Minibinder design against the DNA polymerase beta domain protein region of Aminomonas paucivorans

Target: MTGGALDGVASEGVIRGILEEVLKGSPVRVWLFGSRARGDARPLSDWDLFLQMPEGGAVPPDLLARLAEALEASVVPCFVDLVDGARASEGLREKVRKEGLLWRDW
Starting design: QSIYYNILYASLRYYLENPEAYDRRHKRRLVKVTRRLIRRLAEEEDAAIAAEFERLDDDDEVIEFALKYFERLQ

The two are predicted to dock like this:
């Protein structure tokens, strides 16, 4: 499993734990997208997360900041990129619909 | 073996095998995460090691110390 490469499974667990803790009680749906969702990530690839509020609303800025801070303070060895779905292009939204993996429901 | 041990092992091993993959940004992240992991792993069992580790201020020294400490945990 960990034959000399960074183990994404361990990092996924840490990231998802932070999502649940910080977003507790918030109506934020989270999708993994990009290379880690496709399965073609390199060991140092970013984690790309798409955040979705009900009815296309923007993620509250203070909530987004708290989440970014918690991820930065974590032990995840790679960078985590957070995308507010309200600010995403239609192309990116379509990509998430086709390839995204749902990590957290409403 | 803890999830933190696994992350530390994988990170350090990949760095040893691929040092050229780490630009300035990634090396800083490696050092930052390594400090956090060593603190968690050493805090309860080896205060002297934790104190010595905290004195290090060079990134290469941090990585080298972490590799020695990792070998002790084996």
């Amino acid at each position: 499993m960990t034959g000399g490469a960074l183990d994404g499974v361990a990092s996924e667990g840490v990231i998802r734990g932070i999502l649940e803790e910080v977003l507790k009680g918030s109506p934020v749906r989270v999708w993994l997208f990009g290379s880690r969702a496709r399965g073609d990530a390199r060991p140092l690839s970013d984690w790309d997360l798409f955040l979705q509020m009900p009815e296309g609303g923007a993620v509250p800025p203070d909530l987004l900041a708290r989440l970014a801070e918690a991820l930065e303070a974590s032990v995840v060895p790679c960078f985590v990129d957070l995308v507010d779905g309200a600010r995403a292009s239609e192309g990116l939204r379509e990509k998430v619909r086709k390839e995204g993996l749902l990590w957290r429901d409403w | 073996q803890s999830i933190y041990y696994n992350i530390l092992y994988a990170s350090l091993r990949y760095y040893l095998e691929n040092p050229e993959a780490y630009d300035r940004r990634h090396k800083r992240r490696l050092v930052k995460v390594t400090r956090r992991l060593i603190r968690r792993l050493a805090e309860e069992e080896d205060a002297a090691i934790a104190a010595e580790f905290e004195r290090l201020d060079d990134d290469d020294e941090v990585i080298e110390f972490a590799l020695k400490y990792f070998e002790r945990l084996q």

Every structure and every judgement of better or worse below was computed by a prediction model; nothing was tested in the lab.

1. The first mutant combined two helix 1 replacements, Ile3 to Tyr and Ala10 to Ser. In the starting design, the binder's Ile3 packed against the target's Ala10, and the binder's Ala10 against the target's Leu6. Predicted binding was essentially unchanged, so the starting design stayed the working design. Tyr3 touched the target's Ala10, Gly13 and Val14, while the side chain of Ser10 left Leu6 and hydrogen-bonded to the backbone of Asp7. A polar contact probably just made up for a nonpolar one.

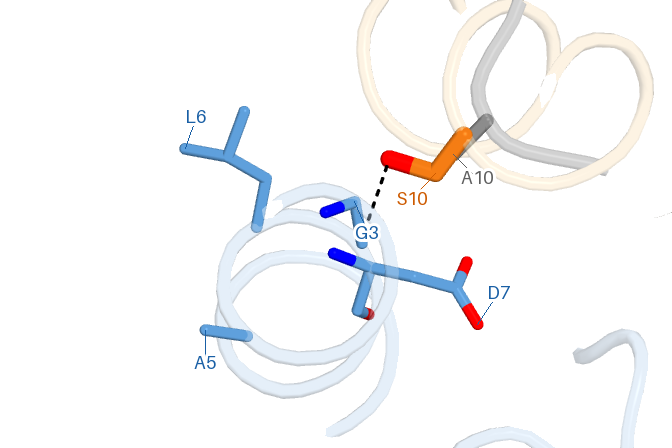
Binder Ala10 to Ser, with the old side chain in gray, the new one in orange and target residues Gly3, Ala5, Leu6 and Asp7 in blue. Here and below, any dashes link polar atoms that lie close in one sampled model; some don't hold up in repeat predictions, and the text doesn't count them.

2. Tyr4 to Asp was made alone. Tyr4, on helix 1, lay against the target's Val75. The replacement was predicted to stabilize the complex, and Asp4 entered the working design. Asp4 still touched Val75, and the binder's Ile3 lost its contact with the target's Ala10. The contacts therefore do not explain the gain, though as a single replacement it can be credited with it.

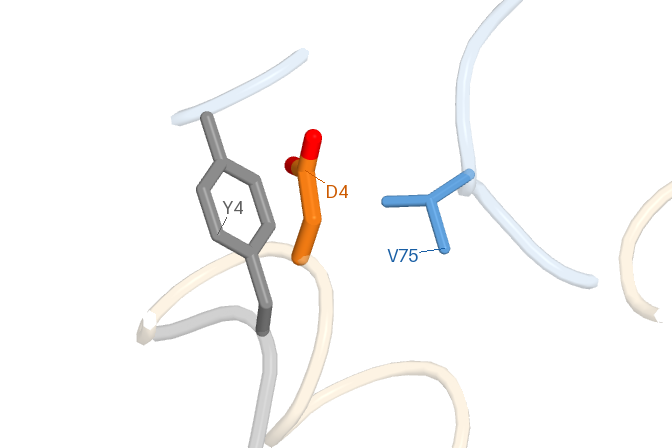
Binder Tyr4 to Asp, beside the target's Val75.

3. Next came His26 to Leu, on helix 2. The side chain of His26 hydrogen-bonded to the backbone of the target's Leu44 and packed against Leu44 and Phe79. The modelled interface neither improved nor deteriorated, and His26 stayed. Leu26 gave up the hydrogen bond but rested on Leu44, Cys78 and Phe79. Added nonpolar contact may have offset the lost polar one.

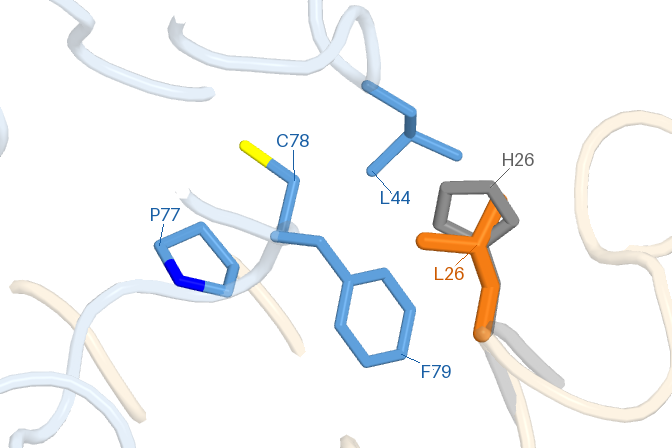
Binder His26 to Leu, with target residues Leu44, Pro77, Cys78 and Phe79.

4. Arg24 to Glu and Ile38 to Val were made together on helix 2. Neither original residue had a lasting contact with the target. The mutant was expected to bind about as well as the working design, which was left alone. Glu24 and Val38 made no lasting contact either, so even the reversed charge at position 24 probably had little at the interface to act on.

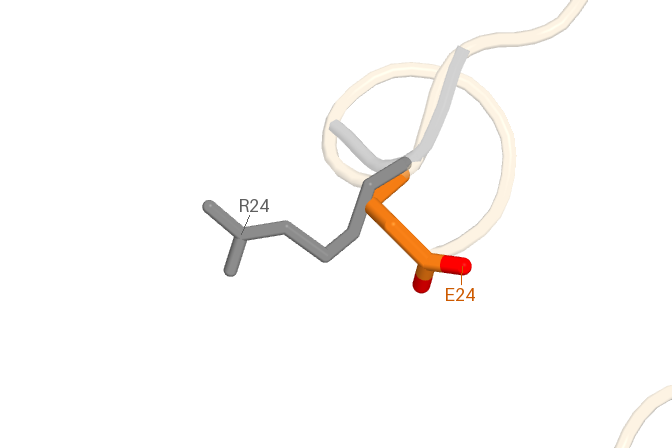
Binder Arg24 to Glu, with no target residue close enough to be drawn.

5. This mutant paired Leu8 to Val on helix 1 with Phe70 to Leu on helix 4. Leu8 only grazed the target's Val75, and Phe70 did not reach the target. Together they were expected to make a stronger binder, and both were carried forward. Val8 now packed properly against Val75. Elsewhere, the binder's Ile7 and Arg29 gained contact with the target's Pro77, and the side chain of Arg36 hydrogen-bonded to the backbone of Ser74. Which replacement mattered cannot be told from the pair.

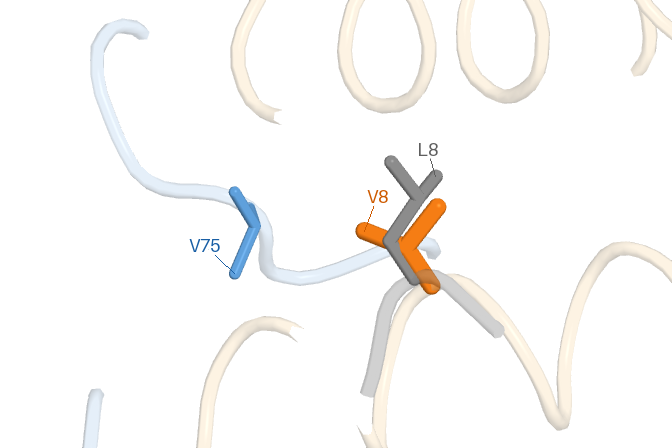
Binder Leu8 to Val, beside the target's Val75.

6. Asp4 to Glu was combined with Arg29 to Ser on helix 2. Asp4 lay against the target's Val75. Arg29 did much more: its side chain hydrogen-bonded to the backbone of Glu72, Ser74 and Val76, formed a salt bridge with Glu72, and packed against Pro77 and Phe79. The pair was predicted to destabilize the complex severely and was dropped. Glu4 kept its contact, but Ser29 touched only Phe79. The binder's His26 and Arg36 also lost their hydrogen bonds to the backbone of Leu44 and Ser74. Serine is probably too short to do arginine's work here, although Glu4 was not tested separately.

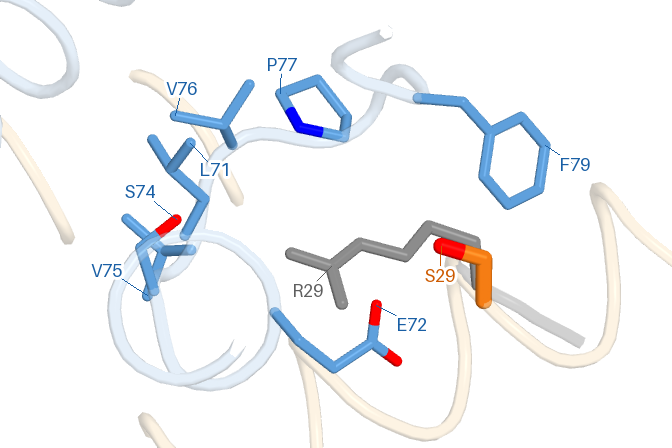
Binder Arg29 to Ser, with target residues Leu71, Glu72, Ser74, Val75, Val76, Pro77 and Phe79.

7. Asp4 to Glu was made again, this time with Ile7 to Glu. Ile7, on helix 1, packed against the target's Ala10, Val14, Val75 and Pro77. The modelled interface deteriorated clearly, and the working design was unchanged. Glu7 formed hydrogen bonds with the target's Ser11 and still touched Ala10, Val75 and Pro77, but not Val14. A negative charge among mostly nonpolar neighbours is a likely cost, with the same reservation about Glu4.

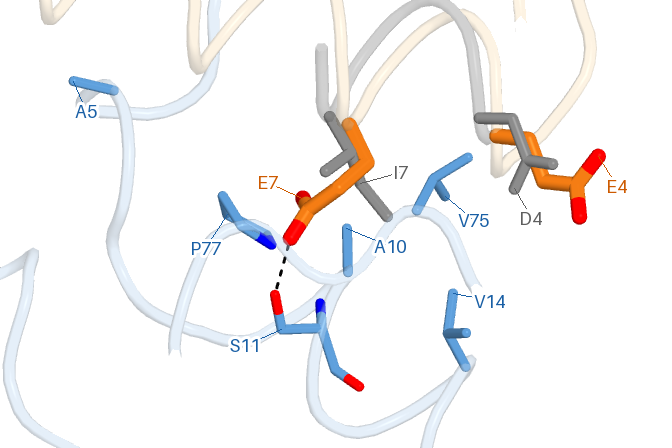
Binder Ile7 to Glu and Asp4 to Glu, with target residues Ala5, Ala10, Ser11, Val14, Val75 and Pro77.

8. The binder's Ala10 was replaced by Asn. Ala10 only brushed the target's Gly3, Gly4, Ala5 and Leu6. Predicted binding held level, and Ala10 was retained. Asn10 brushed Ala5 and Leu6 alone. With so little contact before or after, the larger polar side chain probably had little to gain or lose.

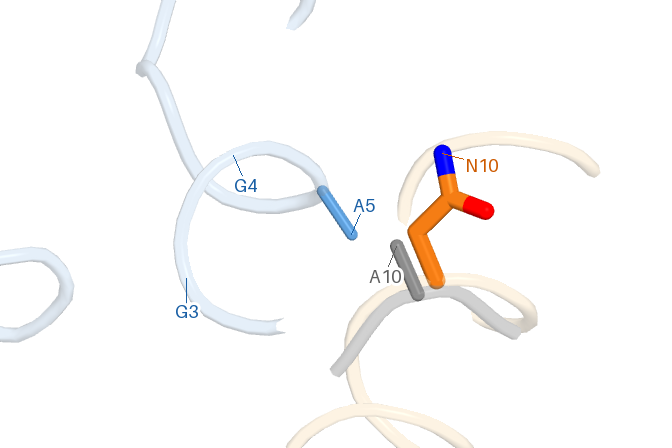
Binder Ala10 to Asn, with target residues Gly3, Gly4 and Ala5.

9. Val8 to Thr and Ala10 to Leu were combined on helix 1. Val8 packed against the target's Val75, while the binder's Ala10 had only its passing contacts. No real change was predicted, and neither replacement was kept. Thr8 merely grazed Val75, Leu10 grazed Gly4, and the binder's Arg29 lost its contact with Pro77. Threonine is close to valine in size, which may be why the weaker contact cost so little.

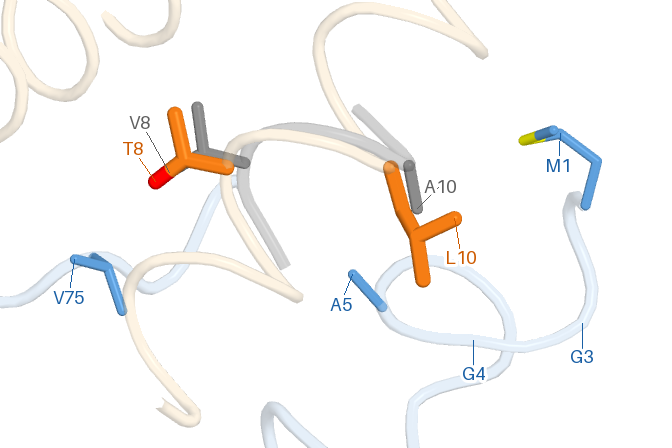
Binder Ala10 to Leu and Val8 to Thr, with target residues Met1, Gly3, Gly4, Ala5 and Val75.

10. His26 to Leu returned, together with Arg29 to Gln. His26 held the backbone of Leu44 and packed against Leu44 and Phe79; Arg29 had its full set of hydrogen bonds, salt bridge and packing. The mutant was predicted to be on a par with the working design, which stood. Leu26 kept the packing. Gln29 lost the salt bridge but still hydrogen-bonded to the backbone of Val76 and touched Pro77 and Phe79. Glutamine is long and polar, which may let it stand in for part of the arginine.

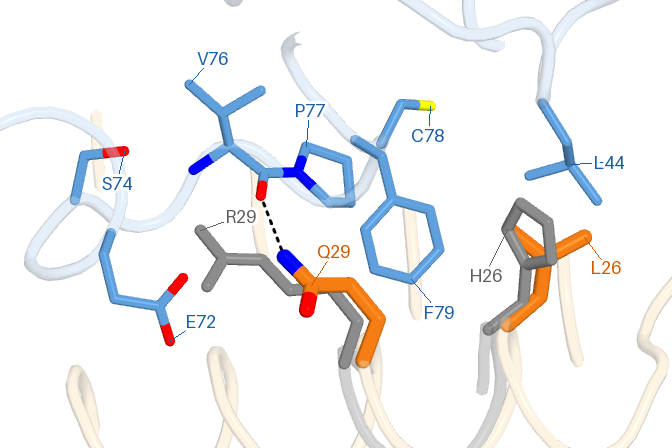
Binder Arg29 to Gln and His26 to Leu, with target residues Leu44, Glu72, Ser74, Val76, Pro77, Cys78 and Phe79.

11. Asp4 to Tyr, restoring the starting residue, was joined by His26 to Arg. Asp4 touched the target's Val75, and His26 had its usual contacts with Leu44 and Phe79. The modelled interface stayed level, so Asp4 and His26 remained. Tyr4 covered Val14 and Val75, while Arg26 touched only Leu44. The larger aromatic contact may have balanced what was lost at position 26.

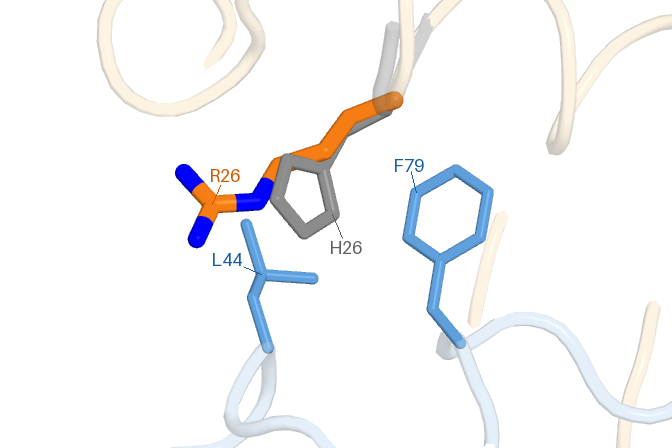
Binder His26 to Arg, with target residues Leu44 and Phe79.

12. Ile3 to Met was tried with His26 to Leu. Ile3 just brushed the target's Ala10 and Val14, and His26 bonded and packed as before. Expected binding did not shift, and the working design was kept. Met3 packed more fully on Ala10 and Val14, and Leu26 stayed on Leu44 and Phe79 without the hydrogen bond. These nonpolar gains may have paid for the polar loss.

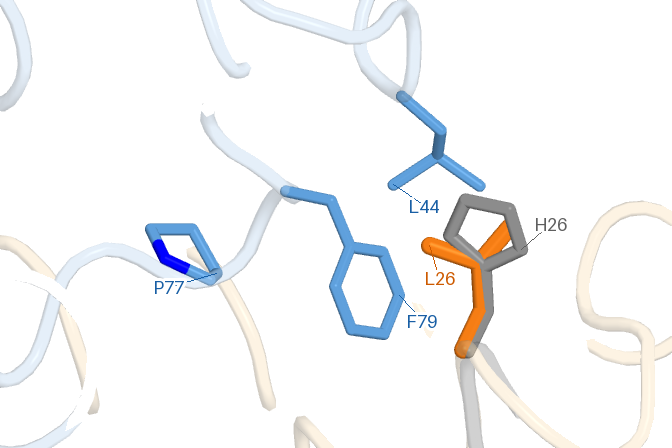
Binder His26 to Leu, with target residues Leu44, Pro77 and Phe79.

13. Tyr22 to Phe, in the loop before helix 2, was paired with Glu71 to Arg on helix 4. Tyr22 packed against the target's Leu44; Glu71 had no lasting target contact. The prediction showed no meaningful difference, and both original residues stayed. Phe22 still packed against Leu44, and Arg71 reached nothing. Keeping the aromatic ring probably preserved the contact.

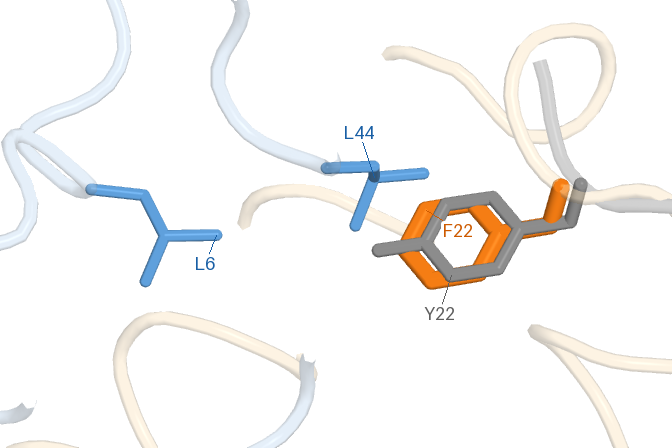
Binder Tyr22 to Phe, with target residues Leu6 and Leu44.

14. Tyr22 to Ile was combined with Val33 to Phe on helix 2. Tyr22 packed against Leu44, and Val33 against Val75. The complex was predicted to be greatly destabilized, and the pair was discarded. The model could not place this mutant on the target reliably, so there are no contacts to interpret and no way to divide the blame.

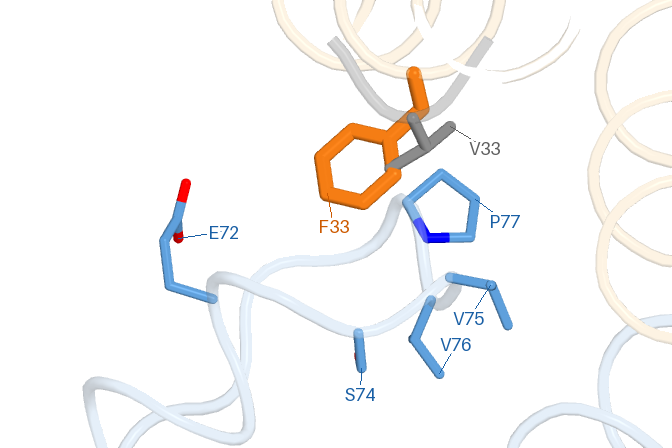
Binder Val33 to Phe, with target residues Glu72, Ser74, Val75, Val76 and Pro77.

15. His26 to Phe and Arg29 to His were made together. His26 bonded to the backbone of Leu44 and packed on Leu44 and Phe79, and Arg29 held Glu72, Ser74, Val76, Pro77 and Phe79. A much weaker binder was expected, and neither replacement was kept. The binder shifted on the target: Ile7 lost Pro77 and Val8 lost Val75. Phe26 kept its packing, while His29 kept only the backbone bond at Val76 and contacts with Pro77 and Phe79. Histidine's shorter reach may be part of the problem, but the two replacements cannot be separated.

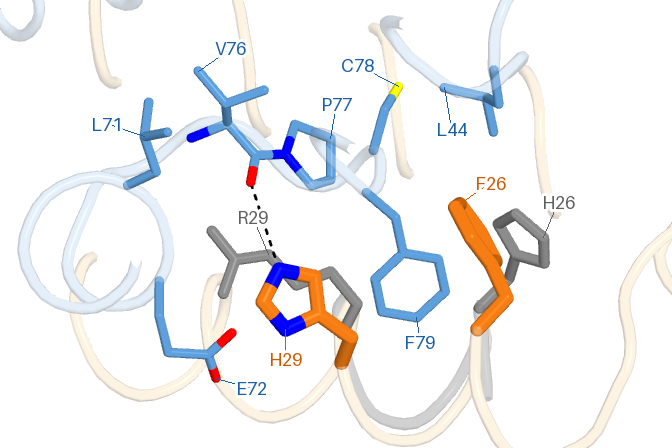
Binder Arg29 to His and His26 to Phe, with target residues Leu44, Leu71, Glu72, Val76, Pro77, Cys78 and Phe79.

16. Arg25 to Ala was a single replacement on helix 2. Arg25 packed against the target's Phe79. Predicted binding came out nearly identical, and Arg25 stayed. Ala25 still touched Phe79, and the binder's Ala10 gained contact with the target's Ala5. The long charged side chain seems to be dispensable here.

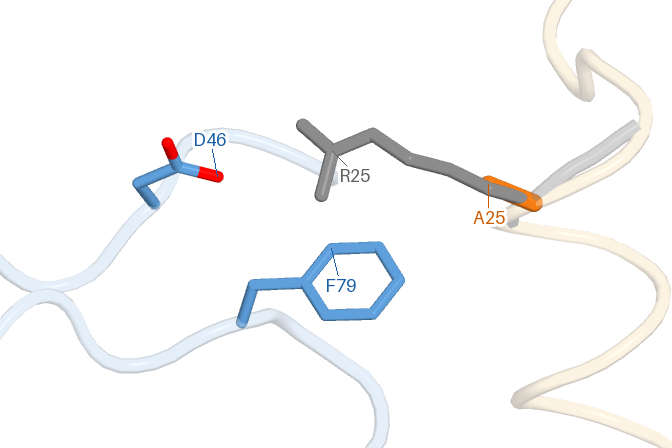
Binder Arg25 to Ala, with target residues Asp46 and Phe79.

17. Tyr22 to Phe came back with Arg36 to Ile on helix 2. Tyr22 packed against Leu44. The side chain of Arg36 hydrogen-bonded to the backbone of Glu72, Ala73 and Ser74 and packed against Ala73. The modelled interface improved, and both replacements joined the working design. Phe22 stayed on Leu44, and Ile36 traded its hydrogen bonds for packing on Ala73 and Val75. The binder's Ala10 now packed on Ala5 and Leu6, and Arg29 added a bond to the backbone of Leu71. A nonpolar side chain plausibly suits Ala73 and Val75, but the gain belongs to the pair.

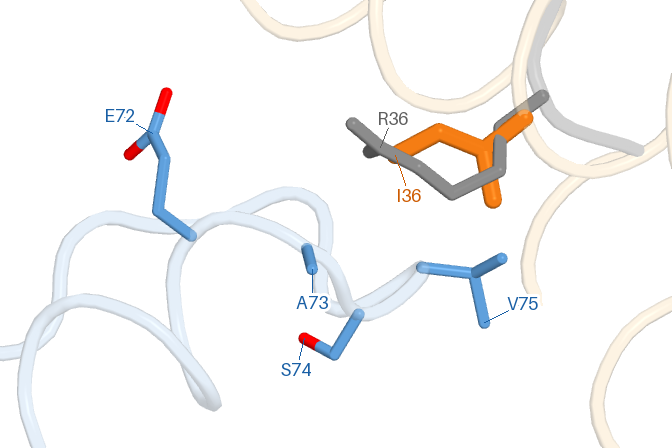
Binder Arg36 to Ile, with target residues Glu72, Ala73, Ser74 and Val75.

18. Phe22 to Val was combined with Arg29 to Leu. Phe22 packed against Leu44; Arg29 bonded to the backbone of Leu71, Glu72, Ser74 and Val76, paired with Glu72, and packed on Pro77 and Phe79. The mutant was predicted to destabilize the complex heavily and was rejected. Val22 lost its hold on Leu44, and Leu29 touched only Cys78 and Phe79. Leucine cannot form arginine's polar contacts, a probable contributor alongside the lost aromatic ring.

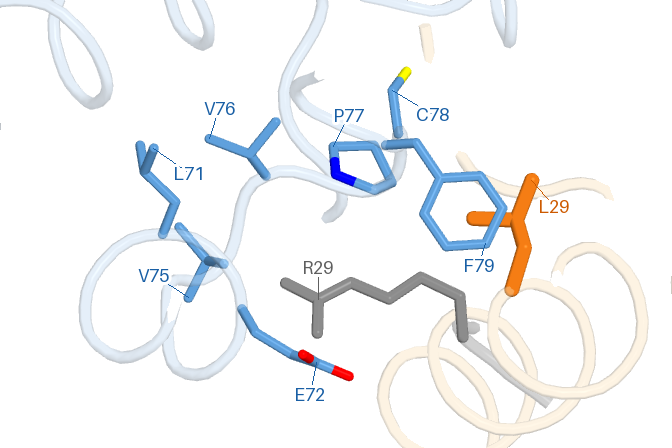
Binder Arg29 to Leu, with target residues Leu71, Glu72, Val75, Val76, Pro77, Cys78 and Phe79.

The best design overall was the working design from mutant 17, carrying Asp4, Val8, Phe22, Ile36 and Leu70. It was predicted to bind far more strongly than the starting design, with a confidently modelled interface.

Final design: QSIDYNIVYASLRYYLENPEAFDRRHKRRLVKVTRILIRRLAEEEDAAIAAEFERLDDDDEVIEFALKYLERLQ

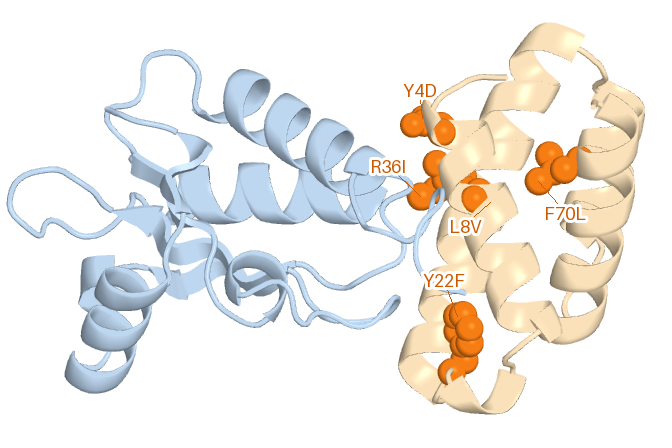
The whole final complex, with the target in pale blue, the binder in pale orange and the side chains that differ from the start as orange spheres.

For this target, the predictions favor a binder built around Arg29, whose side chain reaches the backbone from Leu71 to Val76 and pairs with Glu72. Ser, His and Leu there all appeared in heavily weakened pairs. Gln was tolerated alongside Leu26, so length and polarity may matter more than charge alone. Around this anchor, the predictions favor nonpolar side chains: Ile7 against Ala10, Val75 and Pro77, Val33 against Val75, and Ile36 against Ala73 and Val75. Glu7 and Phe33 are best avoided, though each was tested only with a partner. At position 22 an aromatic ring over Leu44 looks preferable, since Ile and Val occurred only in failing pairs.

Other positions are more forgiving. Position 26 accepted Leu, and Arg in a pair, while Phe appeared only in a failing one. Position 10 tolerated Ser, Asn and Leu, position 3 tolerated Tyr and Met, and Ala served at 25. Asp4 helped when introduced alone, but a later return to Tyr, paired with Arg26, cost nothing noticeable, so that preference is uncertain. Val8 arrived in a favorable pair, yet Thr8 was also tolerated in another.